The target is an Rrf2 family transcriptional regulator from Bacteroidota.

Target sequence: MFSKACKYAINAMTYIATLPKERDRVGLKEISKEINSPEAFTAKILQVLVKDHLLTSIKGPNGGFMMRGKSEEIFLGQIVEAIDGDVLFTGCALGLEHCNGHHPCAVHHKFKAIRDHLAGMLMTTSLKEVAFGINNGTNFLRS

Starting antibody Fv, numbered sequentially along each chain: VH: QVQLVQSGAEVKKPGASVKVSCKAFGYNFTSGKMHWVRQAPGQGLEWVGWIKPEDGDTNYAQKFQGRVTMTRDTSISTAYMELSRLRSDDTAVYYCARGEGDAQNLAIWGQGTMVTVSS VL: DIQMTQSPSSVSASVGDRVTIACRASESIRHHLNWYQQRPGKAPQLLIYAAILLHSGVPSRFSGSGSGTDFTLTINSLQPEDFATYYCQQYRSSRFTFGGGTKLEIK

Predicted starting complex, target first:
Amino acid sequence: MFSKACKYAINAMTYIATLPKERDRVGLKEISKEINSPEAFTAKILQVLVKDHLLTSIKGPNGGFMMRGKSEEIFLGQIVEAIDGDVLFTGCALGLEHCNGHHPCAVHHKFKAIRDHLAGMLMTTSLKEVAFGINNGTNFLRS
Amino acid sequence: QVQLVQSGAEVKKPGASVKVSCKAFGYNFTSGKMHWVRQAPGQGLEWVGWIKPEDGDTNYAQKFQGRVTMTRDTSISTAYMELSRLRSDDTAVYYCARGEGDAQNLAIWGQGTMVTVSS
Amino acid sequence: DIQMTQSPSSVSASVGDRVTIACRASESIRHHLNWYQQRPGKAPQLLIYAAILLHSGVPSRFSGSGSGTDFTLTINSLQPEDFATYYCQQYRSSRFTFGGGTKLEIK
Repeated sequence: MFSKACKYAINAMTYIATLPKERDRVGLKEISKEINSPEAFTAKILQVLVKDHLLTSIKGPNGGFMMRGKSEEIFLGQIVEAIDGDVLFTGCALGLEHCNGHHPCAVHHKFKAIRDHLAGMLMTTSLKEVAFGINNGTNFLRS
Repeated sequence: QVQLVQSGAEVKKPGASVKVSCKAFGYNFTSGKMHWVRQAPGQGLEWVGWIKPEDGDTNYAQKFQGRVTMTRDTSISTAYMELSRLRSDDTAVYYCARGEGDAQNLAIWGQGTMVTVSS
Repeated sequence: DIQMTQSPSSVSASVGDRVTIACRASESIRHHLNWYQQRPGKAPQLLIYAAILLHSGVPSRFSGSGSGTDFTLTINSLQPEDFATYYCQQYRSSRFTFGGGTKLEIK
């Protein structure tokens, strides 16, 4: 369901959301190490998140990344949308590019119900909620 | 089980202020935001603003800047909206509303408080 | 602020009809749109969130579609309890805005 880039993006954003209040930024090296992703790939992902206004990049020798906004106002679905587009709202289980309610594939209606439940969870779960619940979040630290 | 209960109807003169309360039951009051939405008789819904009970941060609709103040008392799980310098066109039902947790879909609404501004 | 325009402002329909209500945003709000139903004398009730997702307990005859700037609420096989006023509302901005409403009346 999620691309590799999307999993790393969620893990990176979640890590930043767990940082203590005293820290206002975190560097690429620290993020890359924490999410176990190569620095070049991590940098590419973080650039997409900055472009989509989920992160702010601060330049200079003491620069880094910080969330743009509060963790209770950033939702998992926004991260998925930034990386993978609207696949949660339009994707098809059989991979058919034009499968929809007007041209349904063989399992369209059953798949739509499951996809809608997943999208609902992602669009209503904040990073703040994930950060507090990450105690059982083994899914976010592995690729 | 989750419930928002608002204070009773108010009748005010132009130029006065009104303070409406919204008491929360059955959930963690300090999570998420409390929104205020008003509806003049026969008219549509109008968003007034929100308050975050956790830290008291607010955001108001441009129309109400300078006239509305939202506060809360976390010890009694109650949010407040105060509107000053009342005019007759402030006559409306005022609702408090919120989502579940941090969600921004307003799933939970108070019963509404009628505020009548008349000379 | 993001302006929300609903059309029509009112519609007359019969039980069993299919009704479509439109909502347009002044700029892209992606999927950040809610639909509410308000029966006379009652507080609004959430119907649809994230443009297309049914809130718990909402009958399947309601559906939402659209993204970006153009959105539609559809009611299939209208029931007597569906005669109410319907509002869209964007939450893409930190300042929410509602559409003007669409009153659905019995023909």

All structures and effects on binding described here are computational predictions, not measurements.

Trial 1 makes the edits VH A103S/VL R30Y in the starting design, our first incumbent. VH A103 rests against target T124, while VL R30 forms a salt bridge with target D52 and lies against target E81. It seems from the prediction that this variant binds far less strongly than the incumbent. It has no reliable pose from which to read new contacts. Losing a positive charge beside two acidic residues is a plausible cause, but we cannot separate the two edits.

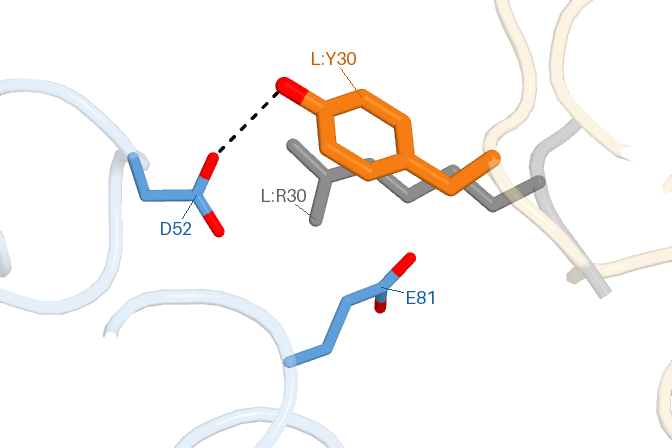
VL R30Y beside target D52 and E81, with the old side chain in gray, the new one in orange and target residues in blue. Here and below, any dashes link polar atoms that lie close in one sampled model; the discussion ignores those that don't recur across predictions.

Trial 2, VH N105Q, lengthens an amide side chain that only grazes target T124. The predicted effect on binding, judged against the incumbent, is neutral, and the edit is not kept. Glutamine grazes T124 too, which suggests a peripheral position. Elsewhere, VH K52 no longer lies against target E72, and VH D102 loses its backbone hydrogen bond to target E129, at no apparent cost.

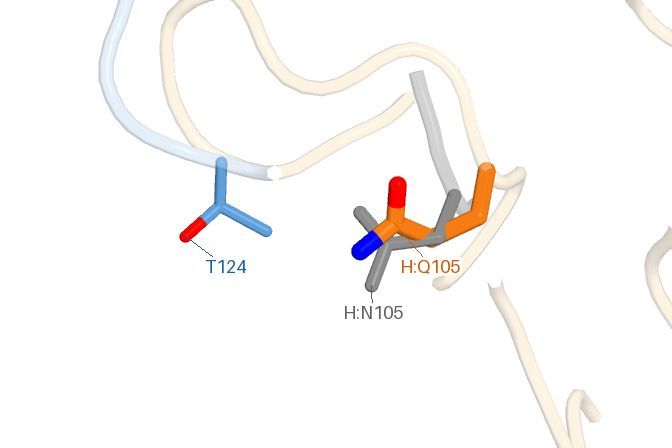
VH N105Q beside target T124.

Trial 3, VL R30W, changes only the arginine that pairs with target D52. The computed outcome is a large loss of binding, and the variant cannot be placed with confidence. Tryptophan is bulky and cannot form a salt bridge, so this acidic patch probably prefers a flexible, positive side chain.

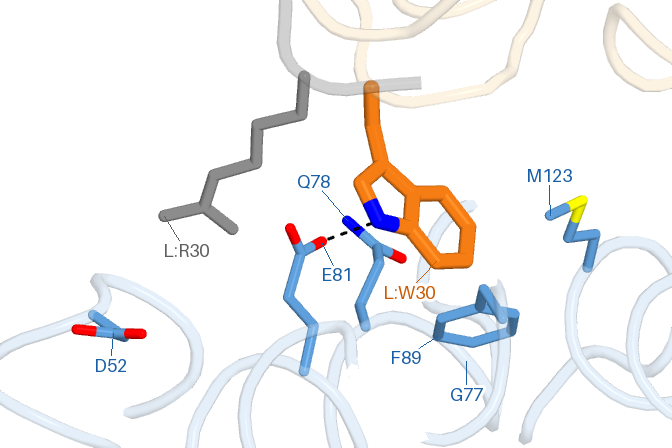
VL R30W among target D52, Q78, E81 and F89.

Trial 4 is VH E54W/Q104L. VH E54 forms a salt bridge with target K128, and VH Q104 leans on target F75. This variant appears, as modelled, to bind much more weakly than the incumbent. Its pose is uncertain. Removing the charge pair may be responsible, though the leucine could also contribute.

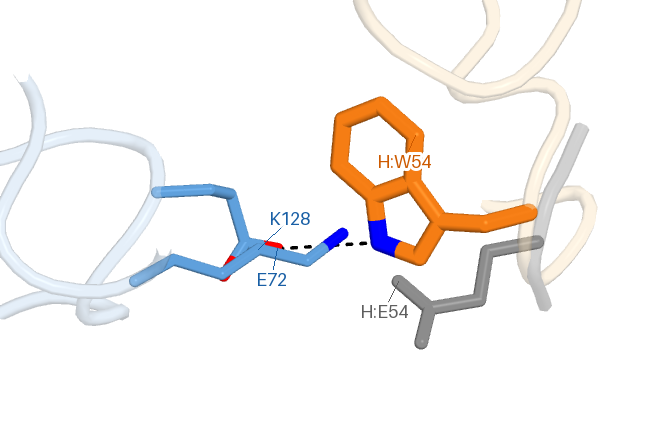
VH E54W near target E72 and K128.

Trial 5, VL H31Y, replaces a histidine that sits against target F89. The predicted effect on binding is a large reduction. No dependable pose emerges, but the longer, rigid ring may fit poorly here. An aromatic neighbour does not guarantee that tyrosine will suit a position.

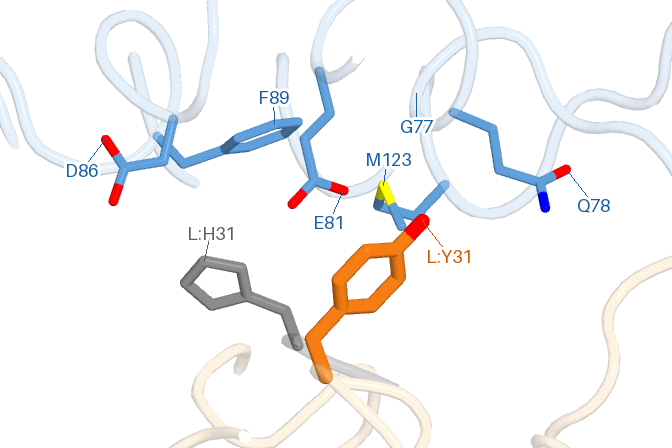
VL H31Y among target E81, D86 and F89.

Trial 6 is VH D102H, in CDR-H3. The aspartate nestles among target E72, F75, S126 and E129. It hydrogen-bonds to S126 and makes a backbone hydrogen bond to E129, whose negative charge lies close to its own. The expected outcome is a large loss of binding, with no trustworthy pose. A ring may be unable to reproduce the aspartate's hydrogen bonding in such close surroundings.

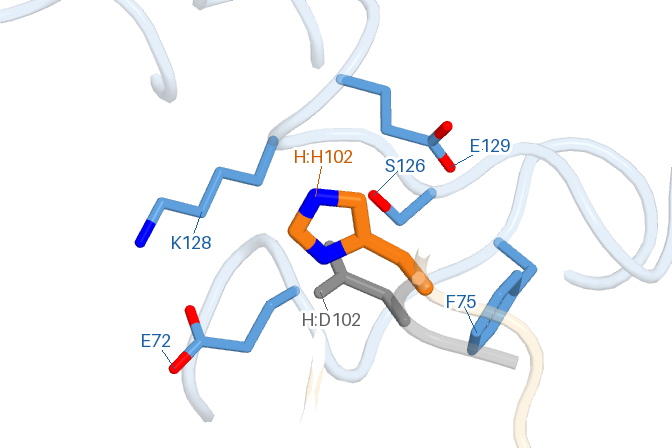
VH D102H among target E72, F75, S126 and E129.

Trial 7, VH D102N, keeps the shape of that aspartate while removing its charge beside target E129. The prediction suggests that this variant binds far less strongly than the incumbent. Its contacts cannot be assigned, and the original ones do not explain the result, since asparagine can also hydrogen-bond. Perhaps the bond to target S126 depends on a charged acceptor.

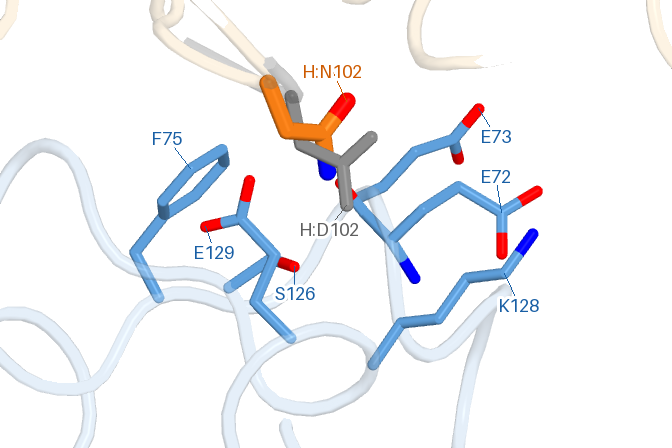
VH D102N laid onto the incumbent's pose, near target E72, S126, K128 and E129.

Trial 8, VH D102E, keeps the charge next to target S126 and adds one methylene group. The computed effect on binding is a sharp reduction, again without a settled pose. Taken with the asparagine result, this suggests that both the charge and the short reach of aspartate matter.

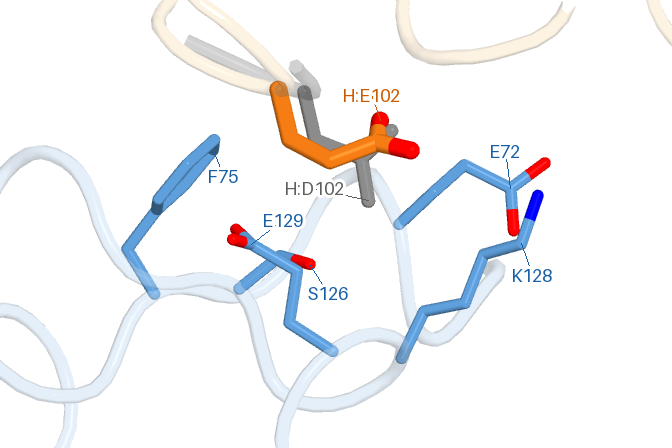
VH D102E among target F75, S126, K128 and E129.

Trial 9 is VH D55E/A103G. VH D55 only brushes target K70, and VH A103 contacts target T124. The predicted outcome is a large loss of binding, and the new contacts are unresolved. Glycine removes a methyl group and may loosen CDR-H3, but either edit could be at fault.

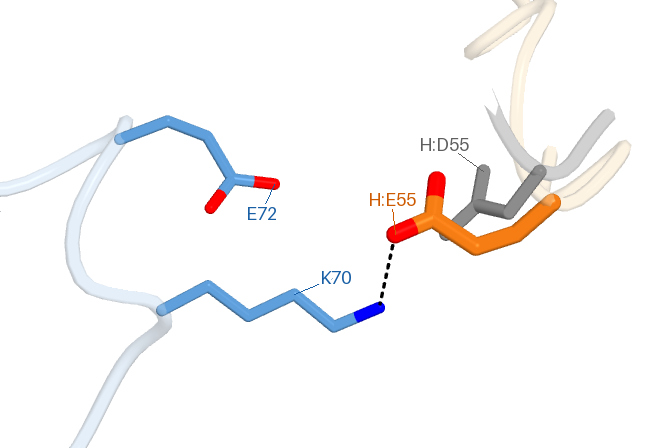
VH D55E near target K70 and E72.

Trial 10, VH D55S, puts a small neutral residue at that glancing contact with target K70. It seems that the modelled variant binds less strongly than the incumbent. No reliable pose results, and so faint an original contact hardly explains the drop. The aspartate may attract the lysine from a distance or help shape CDR-H2.

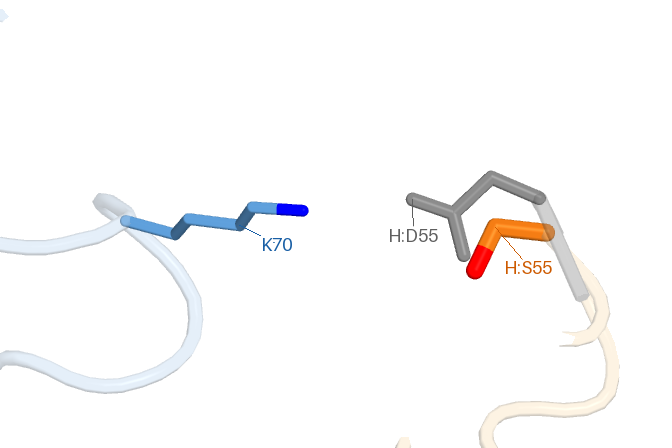
VH D55S beside target K70.

Trial 11, VL Y49L, edits a framework tyrosine that lies across target G120 and T124. Judged against the incumbent, the expected effect on binding is a reduction. The leucine's placement is uncertain. Glycine leaves a flat patch on a helix, which a ring may cover better than a shorter, branched side chain.

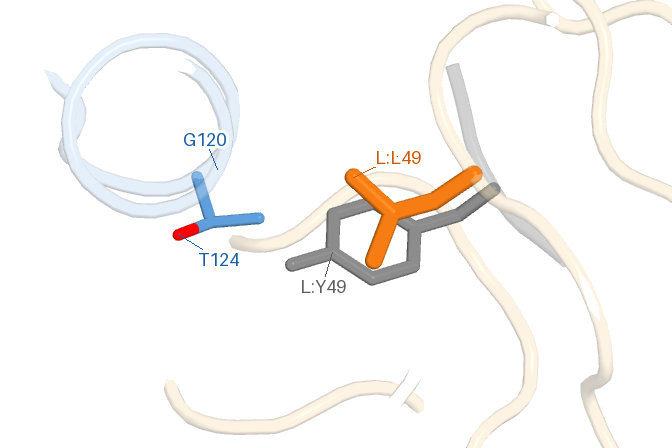
VL Y49L beside target G120 and T124.

Trial 12 is VH D102R/VL L53Y. The aspartate is the partner of target S126, and the leucine rests on target D116 and A119. The computed outcome is a large loss of binding, with no convincing pose. The earlier results at VH 102 make arginine the likelier cause, and the tyrosine's own effect remains unknown.

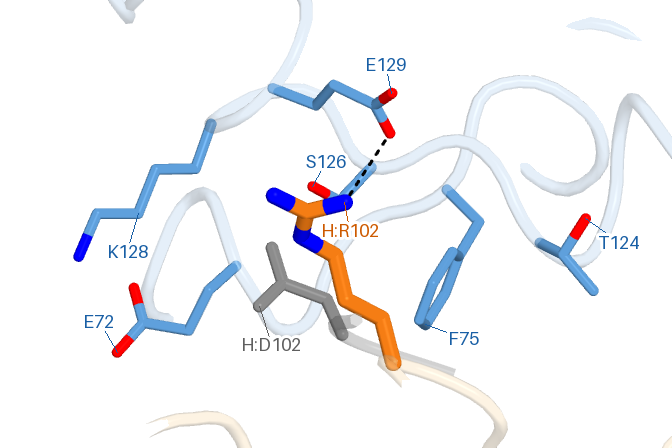
VH D102R among target E72, F75, S126 and E129.

Trial 13 is VL R30K/H31R. VL R30 pairs with target D52 and touches target E81, while VL H31 contacts target F89. This variant is predicted to bind more strongly than the incumbent, and both edits are carried forward. VL K30 keeps the salt bridge to D52 but no longer rests on E81. VL R31 still lies against F89 and adds salt bridges to target E81 and D86. Those new charge pairs are the likely source of the gain, although neither edit is tested alone.

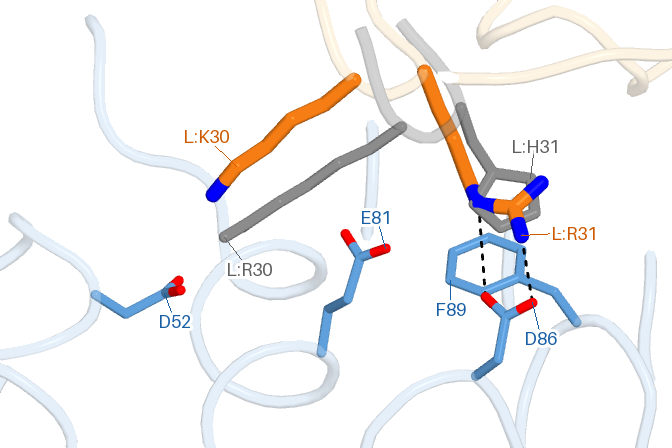
VL R30K/H31R with target D52, E81, D86 and F89.

Trial 14 adds VL H32L to the new incumbent, replacing a histidine that presses against target Q78. The predicted effect on binding is an improvement, so the edit is kept. Leucine retains the contact with Q78, and the differences appear elsewhere. VL K30 gains a hydrogen bond to the backbone of target D52, VL R31 settles against target E81, and VL S94 hydrogen-bonds to target E73. VH K52 is also no longer close to the like charge of target K70. Leucine may therefore help by letting the surrounding loops seat better.

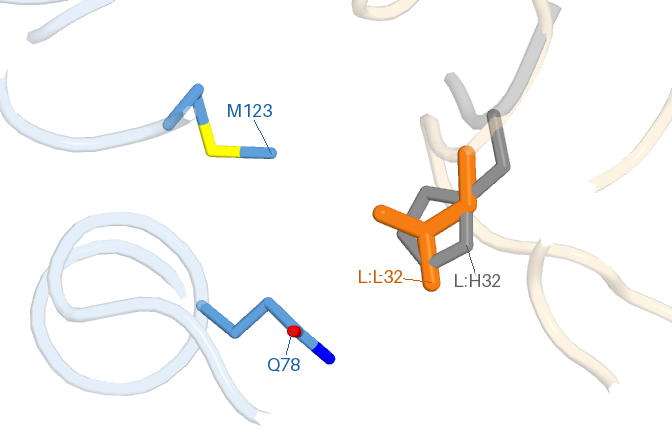
VL H32L beside target Q78 and M123.

The best design overall carries VL R30K/H31R/H32L with VH unchanged. It is predicted to bind far better than the start, and its modelled interface is moderately confident.

Final sequence: VH: QVQLVQSGAEVKKPGASVKVSCKAFGYNFTSGKMHWVRQAPGQGLEWVGWIKPEDGDTNYAQKFQGRVTMTRDTSISTAYMELSRLRSDDTAVYYCARGEGDAQNLAIWGQGTMVTVSS VL: DIQMTQSPSSVSASVGDRVTIACRASESIKRLLNWYQQRPGKAPQLLIYAAILLHSGVPSRFSGSGSGTDFTLTINSLQPEDFATYYCQQYRSSRFTFGGGTKLEIK

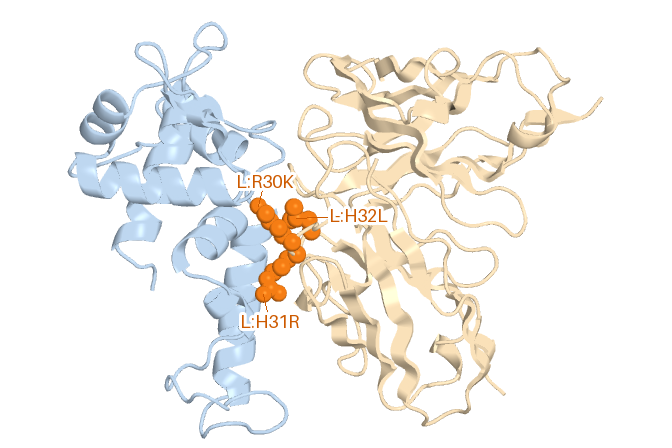
The final complex, with the target in pale blue, the binder in pale orange and the side chains of VL R30K/H31R/H32L as orange spheres.

Against this target, the predictions favor flexible, positive side chains in CDR-L1 facing target D52, E81 and D86, namely lysine at VL 30 and arginine at VL 31, with leucine at VL 32 against target Q78. They also favor tyrosine over leucine at VL 49, covering target G120 and T124. Nearby, the nonpolar VL A50, I52 and L53 meet target M123, F89 and A119, respectively.

In VH, the favored design keeps aspartate at 102 to hydrogen-bond with target S126, followed by A103 on target T124 and Q104 on target F75. Complementary charges complete the interface, with VH K33, K52, E54 and D57 pairing with target E73, E72, K128 and K70, in that order. The predictions argue against tryptophan at VL 30, tyrosine at VL 31, serine at VH 55, and even conservative replacements of VH D102.